The target is an odorant binding protein from Ditrysia, or possibly one domain of it: MTRQQLKNSGKLMKKSCMPKNDVTEDDVGQIEQGKFLENRNVMCYIACIYTMTQVVKNNKLSYDAVIKQVDVMFPAEMRDAVKAAATYCKDVAKKYKDLCEASYWTAKCMYDFDAVNFVFP

The starting binder is a nanobody, numbered sequentially along its chain: QVQLQESGGGLVQAGGSLRLSCVASGRTFDDISMVWFRQAPGKERKFVAAILRSRAKAAESVKGRFTISRDNAKNTVHLQMNSLKPEDTAVYYCHSVDKKIKIEYWGKGTQVTVSS

Predicted starting complex, target first:
Amino acid sequence: MTRQQLKNSGKLMKKSCMPKNDVTEDDVGQIEQGKFLENRNVMCYIACIYTMTQVVKNNKLSYDAVIKQVDVMFPAEMRDAVKAAATYCKDVAKKYKDLCEASYWTAKCMYDFDAVNFVFP
Amino acid sequence: QVQLQESGGGLVQAGGSLRLSCVASGRTFDDISMVWFRQAPGKERKFVAAILRSRAKAAESVKGRFTISRDNAKNTVHLQMNSLKPEDTAVYYCHSVDKKIKIEYWGKGTQVTVSS
Repeated sequence: MTRQQLKNSGKLMKKSCMPKNDVTEDDVGQIEQGKFLENRNVMCYIACIYTMTQVVKNNKLSYDAVIKQVDVMFPAEMRDAVKAAATYCKDVAKKYKDLCEASYWTAKCMYDFDAVNFVFP
Repeated sequence: QVQLQESGGGLVQAGGSLRLSCVASGRTFDDISMVWFRQAPGKERKFVAAILRSRAKAAESVKGRFTISRDNAKNTVHLQMNSLKPEDTAVYYCHSVDKKIKIEYWGKGTQVTVSS
């Protein structure tokens, strides 16, 4: 996808996931800039976004699905960096049975690893 | 302004070792990731190893053979490559990001050639 197509797709997912998880723009609007509120609704919003990007399999984050979806969704120039972040963080989800918590801590790990190439709606 | 400079590449026989260095100049890298990638001719660039603070991770294809380490006093990251194989032949790049100014940096690369 182009960068604009990625942004447009993100806007649609955000519009769907915000009401489903009872979150406001103040709660989730700065995740891409590193504002990760430790609030269950925010965690489930992040899980909702990951579910819509098809990286959740059997209610768990799938590393193989993440790597596959990076090639589908991201501009070519970002793919190496995003895959590196996903690989660095691939074991974070294994610490959590709860998808909301697994999604939250994985996203935060990826931001902490490479904030420049971290894109999140 | 940060600049990344790779060194330590060269020609080595299979089974040998090389140590790559990536020196960051300009600003101190206090809380950033450092990543090694490699690119064989005509292939996509691939992740090799990364380190953030003291936590390191290596690609499965080089796990146990390559070790990444960081010397914060010298703003340097090393990639120790042991038991080298011809398939390790590539240009090796270091990559880093500066979170404060939201800029990423790529080194120009260093060639590693492993002969049989």

Every structure here is a model, and every effect on binding comes from computation rather than experiment.

What does L52->M/V97->I do to the starting design, our first parent? The binder's L52, in CDR2, packs against the target's aromatic Y88 and F113, while V97, in CDR3, rests on target loop residues D114 and V116. Computed binding goes down sharply, and the pair is discarded. No reliable pose emerges to show why two such mild edits cost so much.

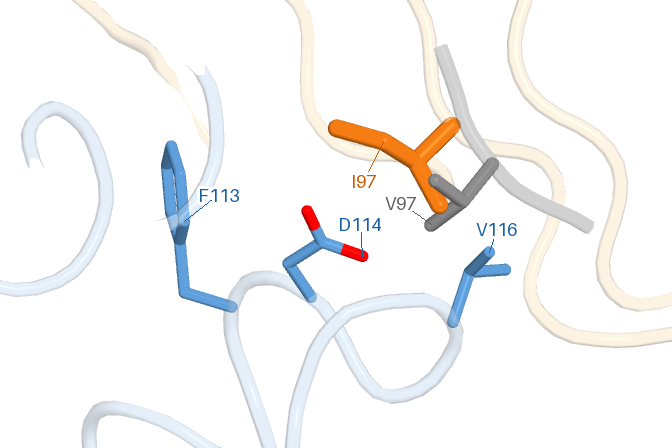
V97->I beside target F113, D114 and V116, with the old side chain gray, the new one orange and target residues blue. Throughout, dashed lines are the polar contacts of just the one model drawn; only those that persist from model to model count as bonds in the text.

How about V97->L/E104->T? Besides changing V97, this replaces a CDR3 glutamate that touches target V116 and hydrogen-bonds to N117. The variant ranks far lower, with no dependable placement. Threonine may be too short to reach N117, though leucine could equally be responsible.

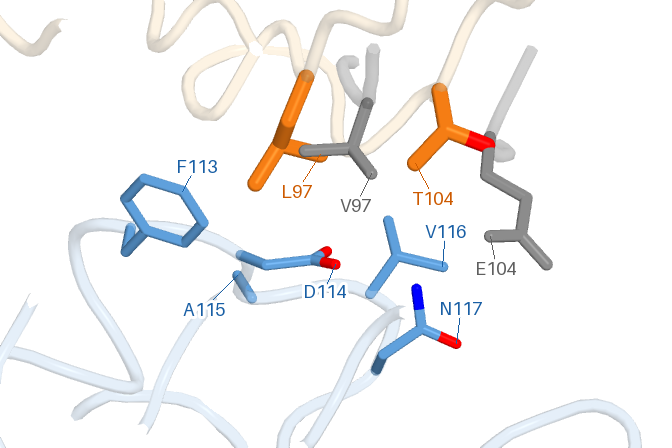
V97->L/E104->T beside target D114, V116 and N117.

What if a charge reversal joins the first pair, giving L52->M/R55->D/V97->I? R55, in CDR2, lies against target Y88 and bonds to it through its backbone. This scores below the parent, though less severely than the pair alone. D55 adds a hydrogen bond to Y88, M52 trades target F113 for D112, and I97 loses V116. Binder A50 gains contact with Y88, but K57 loses its salt bridge to target D91. The losses seem to outweigh the gains.

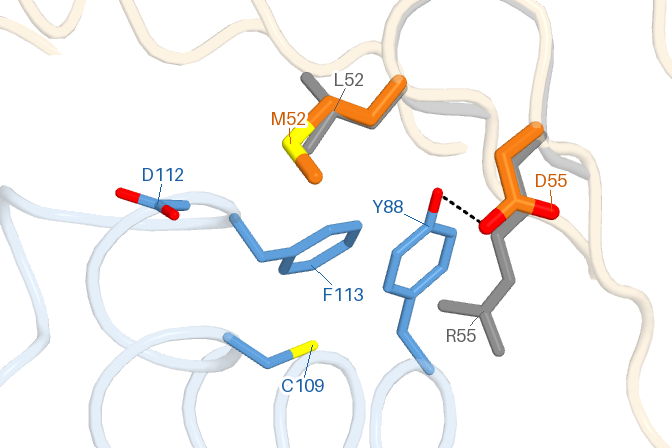
L52->M/R55->D near target Y88, D112 and F113.

Does L52->M/K102->R make a difference? L52 sits on the two target aromatics, and K102, in CDR3, only grazes target Q33 and V116. Computed binding is essentially unchanged, so the parent stays. M52 adds target D112 to its contacts and R102 bonds to the backbone of A115, yet these extra contacts bring no clear advantage.

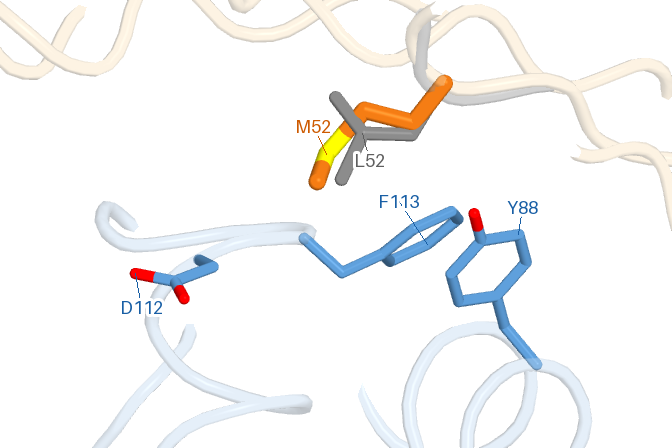
L52->M among target Y88, D112 and F113.

And V97->I/K102->R, which pairs the valine on target D114 and V116 with that loosely engaged lysine? The predicted effect is strongly negative, and the pose is uncertain. Every variant with I97 so far has lost ground, suggesting that it suits this parent poorly.

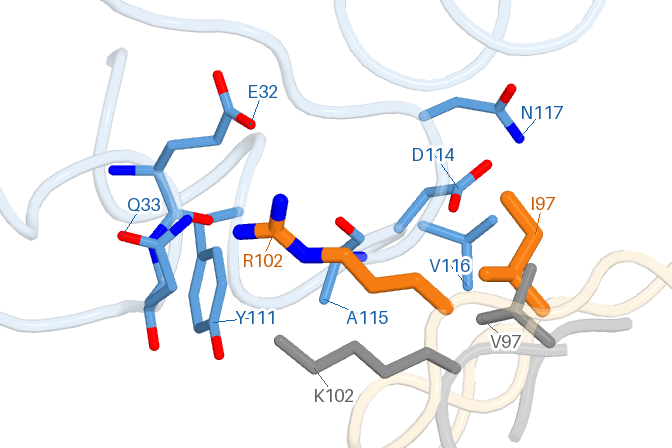
V97->I/K102->R overlaid on the parent's pose, near target Y111, D114 and V116.

How does CDR3 respond to V97->H/K102->W/I103->W? V97 packs on the target loop, whereas K102 and I103 merely brush V116. The design ranks much lower and finds no convincing pose. Three rings may crowd this area, but their effects cannot be separated.

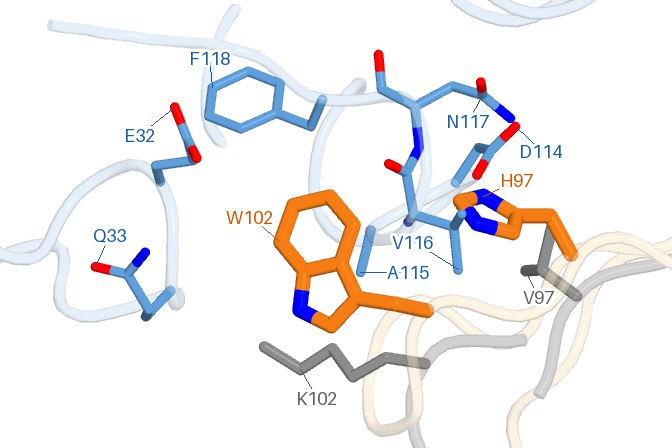
V97->H and K102->W overlaid on the parent's pose, near target Q33, D114 and V116.

What happens with L52->M/D98->S/K102->R? This repeats the fourth round and also changes D98, a CDR3 residue with no lasting target contact. Computed binding goes up, and this becomes the parent. M52 spans target Y88, D112 and F113, while R102 hydrogen-bonds to Y111 and both touches A115 and bonds to its backbone. D98->S is the only difference from the fourth round, although serine makes no steady contact either. Removing a negative charge may help CDR3 settle beside the target's acidic D112 and D114.

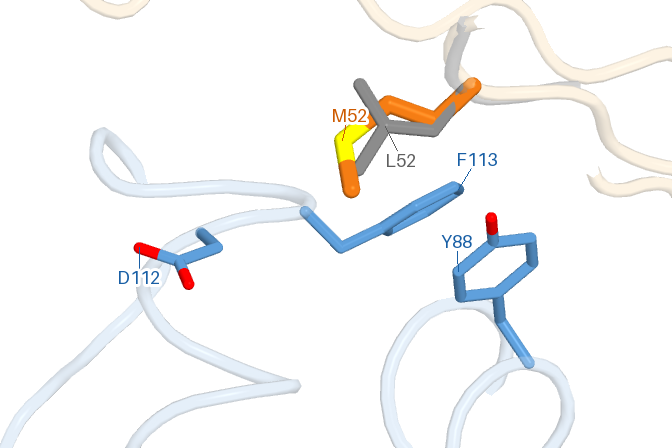
L52->M with target Y88, D112 and F113.

Where does V35->P/R102->L take this parent? V35, in CDR1, packs on target A84 and F113, and R102 bonds to Y111 and A115. The variant scores far below the parent, without a trustworthy pose. Proline may distort the binder's strand, and leucine cannot supply arginine's side-chain hydrogen bonds.

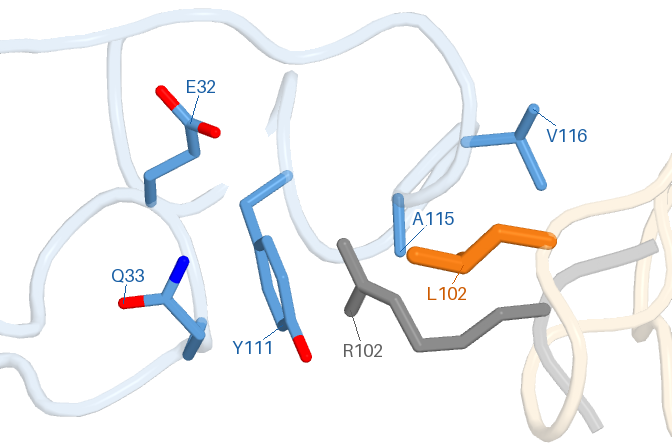
R102->L overlaid on the parent's pose, near target Y111 and A115.

What of S33->D/M52->T? The binder's S33, in CDR1, touches target F113 and bonds to its backbone, and M52 covers Y88, D112 and F113. Computed binding falls steeply, and the placement is unresolved. Aspartate may be unwelcome near the target's acids, or threonine too short to span both rings.

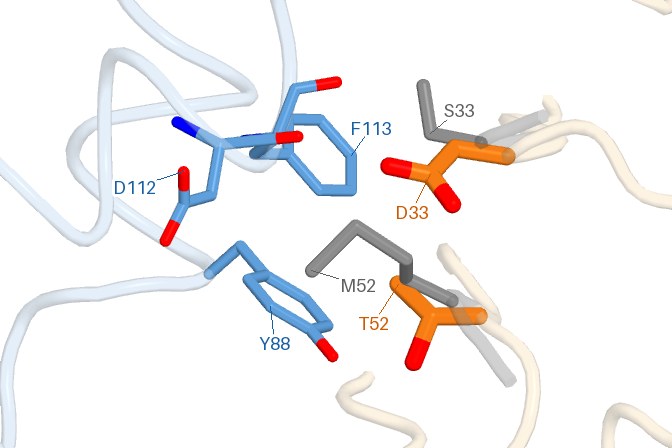
S33->D/M52->T overlaid on the parent's pose, near target Y88, D112 and F113.

How does R55->K/R102->S fare, replacing one arginine on target Y88 and another at Y111 and A115? It ranks far lower, with no reliable pose. Serine probably cannot reach R102's partners, though the lysine may contribute too.

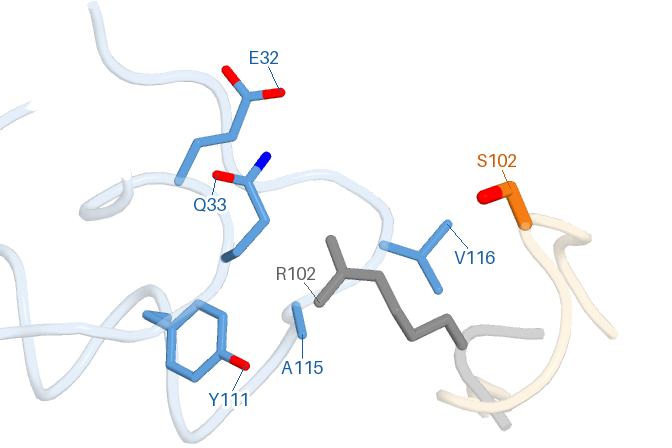
R102->S overlaid on the parent's pose, near target Y111 and A115.

What follows from S33->K/V35->I/A50->F? All three original residues, including A50 in CDR2, touch target F113. The predicted effect is large and negative, and the model cannot place the binder confidently. Enlarging them together plausibly fills the space that the target's ring occupies.

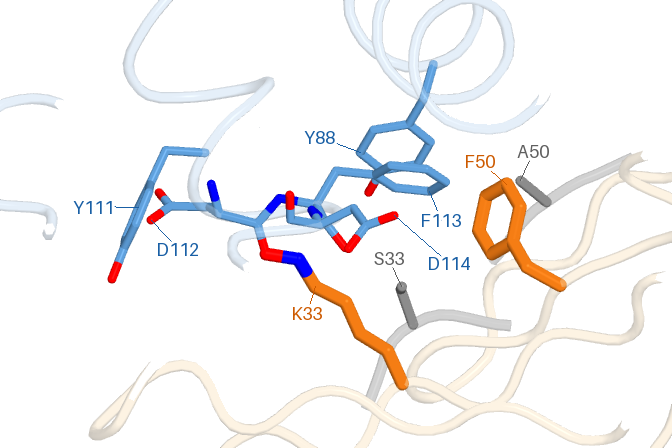
S33->K and A50->F near target Y88 and F113.

And S33->V/I51->L/R55->V? S33 bonds to target F113, I51 in CDR2 only skims Y88 and F113, and R55 rests on Y88. This scores well below the parent, again with a doubtful pose. Valine lacks serine's hydroxyl, which is one possible cause among the three edits.

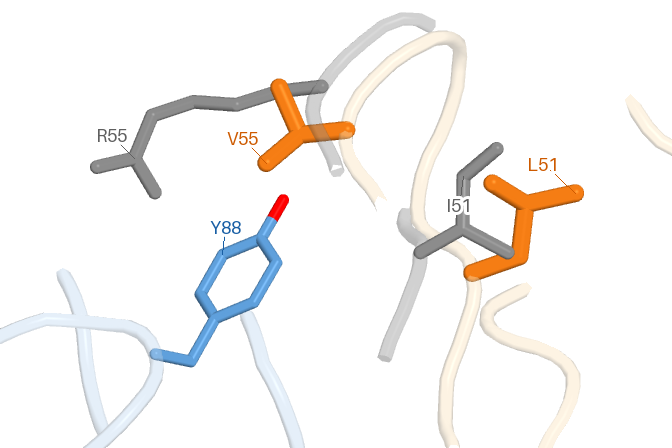
I51->L and R55->V near target Y88.

What do two glutamines do, in S33->Q/R102->Q? They replace the binder's hydrogen-bonding contacts with target F113 and with Y111 and A115. Computed binding drops heavily, and no clear pose is found. Glutamine can form hydrogen bonds, but it may be too long at 33 or too short at 102.

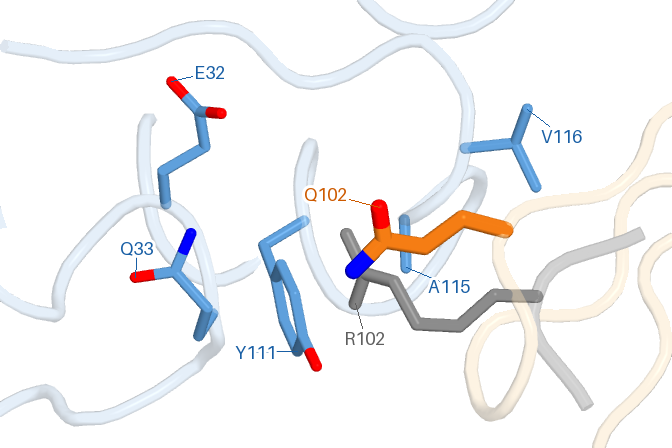
R102->Q overlaid on the parent's pose, near target Y111 and A115.

What if S33 stays and the edits are V35->I/R102->Q, at the valine on target A84 and F113 and the same arginine? The design ranks far lower, its placement unsettled. Losing arginine is a recurring suspect, but extra bulk beside F113 could also explain it.

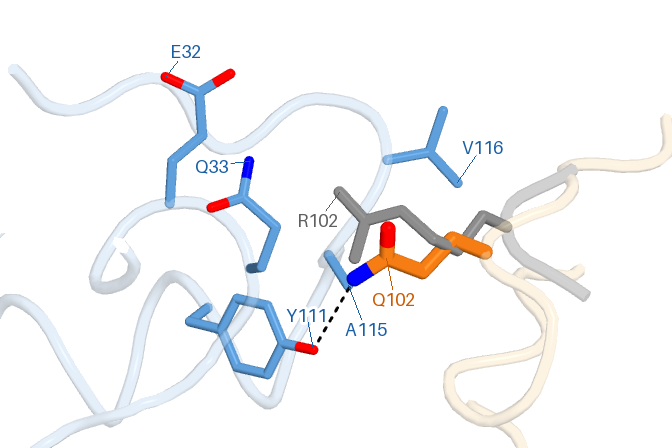
R102->Q near target Q33, Y111 and A115.

How does I32->D/V97->I turn out? I32, in CDR1, has no persistent target contact, and V97 still sits on D114 and V116. The predicted effect is positive, and both edits carry forward. I97 keeps both contacts and D32 makes no steady ones. Binder A50 gains target Y88, while R102 stops packing on A115. These shifts do not really explain the gain. Isoleucine's value apparently depends on the surrounding sequence, whether D32 or the edits inherited from the seventh round.

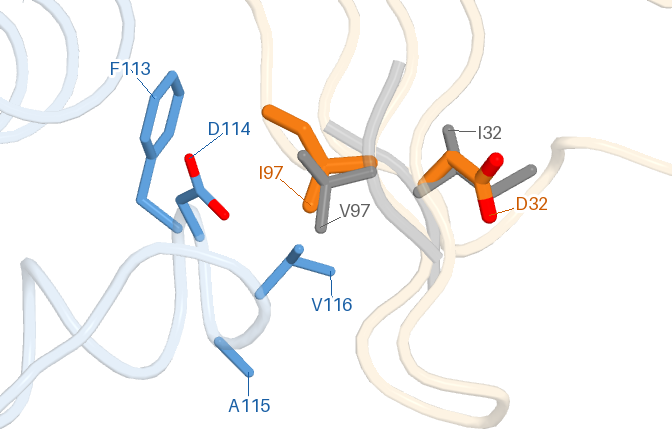
I32->D/V97->I with target F113, D114 and V116.

What comes of K99->I/R102->Y? K99, in CDR3, packs on target Y111 and A115 and forms a salt bridge with D112. R102 now bonds to target Y111 and the backbone of Q33. Computed binding goes down greatly, with no credible pose. Removing two positive charges beside an acidic stretch is a likely reason.

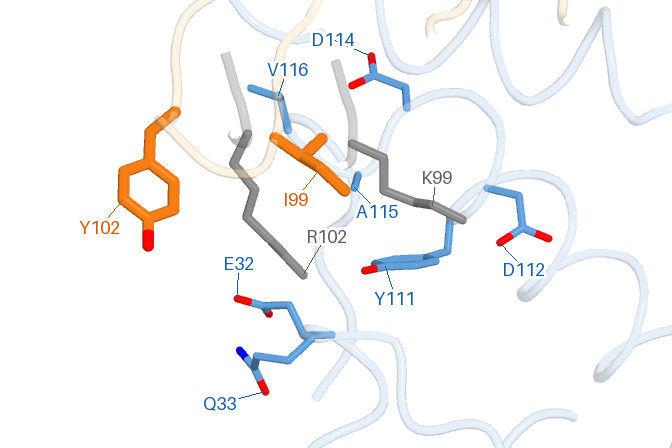
K99->I/R102->Y overlaid on the parent's pose, near target Y111, D112 and A115.

What about R55->D/I103->Q? R55 packs and hydrogen-bonds at target Y88, while I103 has only a glancing contact with V116. The variant scores above the parent and replaces it. D55 hydrogen-bonds to Y88, and binder K57 exchanges its salt bridge with target D91 for a bond to Y88's backbone. Q103 remains peripheral. Aspartate may suit the tyrosine, consistent with its softening the loss in the third round, but here the two edits share the credit.

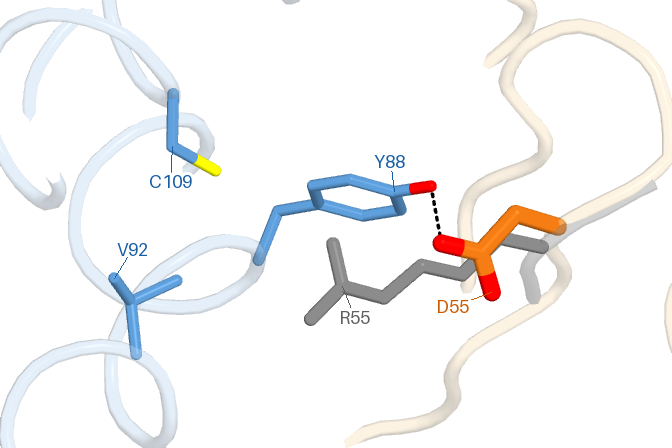
R55->D near target Y88 and V92.

This design is the best overall and ranks far higher than the start, with a confidently predicted interface. It carries I32->D/L52->M/R55->D/V97->I/D98->S/K102->R/I103->Q: QVQLQESGGGLVQAGGSLRLSCVASGRTFDDDSMVWFRQAPGKERKFVAAIMRSDAKAAESVKGRFTISRDNAKNTVHLQMNSLKPEDTAVYYCHSISKKIRQEYWGKGTQVTVSS

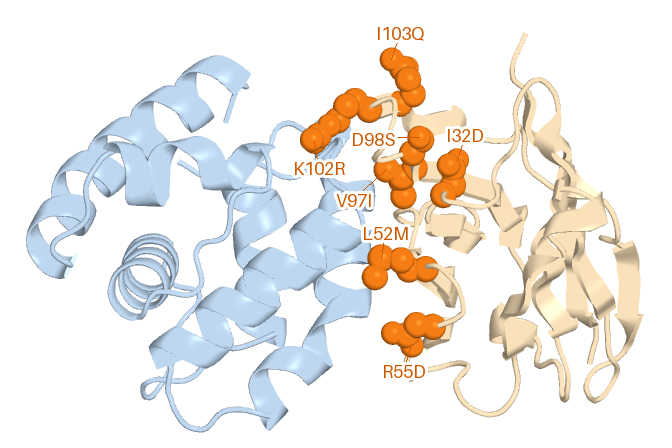
The final complex, with the target pale blue, the binder pale orange and side chains that differ from the start as orange spheres.

The predictions favor a binder that cradles the target's two helical aromatics, Y88 and F113. That means small side chains at binder positions 33, 35 and 50, with serine at 33 to bond to F113's backbone, and methionine or leucine at 52 to span both rings. D55 and K57 supply hydrogen bonds at Y88.

Along the target's Y111 to N117 stretch, the models favor long, basic K99 and R102, neutral serine at 98, and valine or, in the right context, isoleucine at 97. E104 bonds to target N117 despite lying near the like-charged D114. The binder's framework supplies contacts that no round tests: F37 and F47 cover the helix bearing target D80, A84 and T87, R45 pairs with D80, and E60 pairs with K90.

The predictions argue against bulk around target F113, multiple rings in CDR3, and replacing binder S33 or R102. These warnings all come from combined edits with uncertain poses, so they are stronger evidence against the combinations than against any single residue.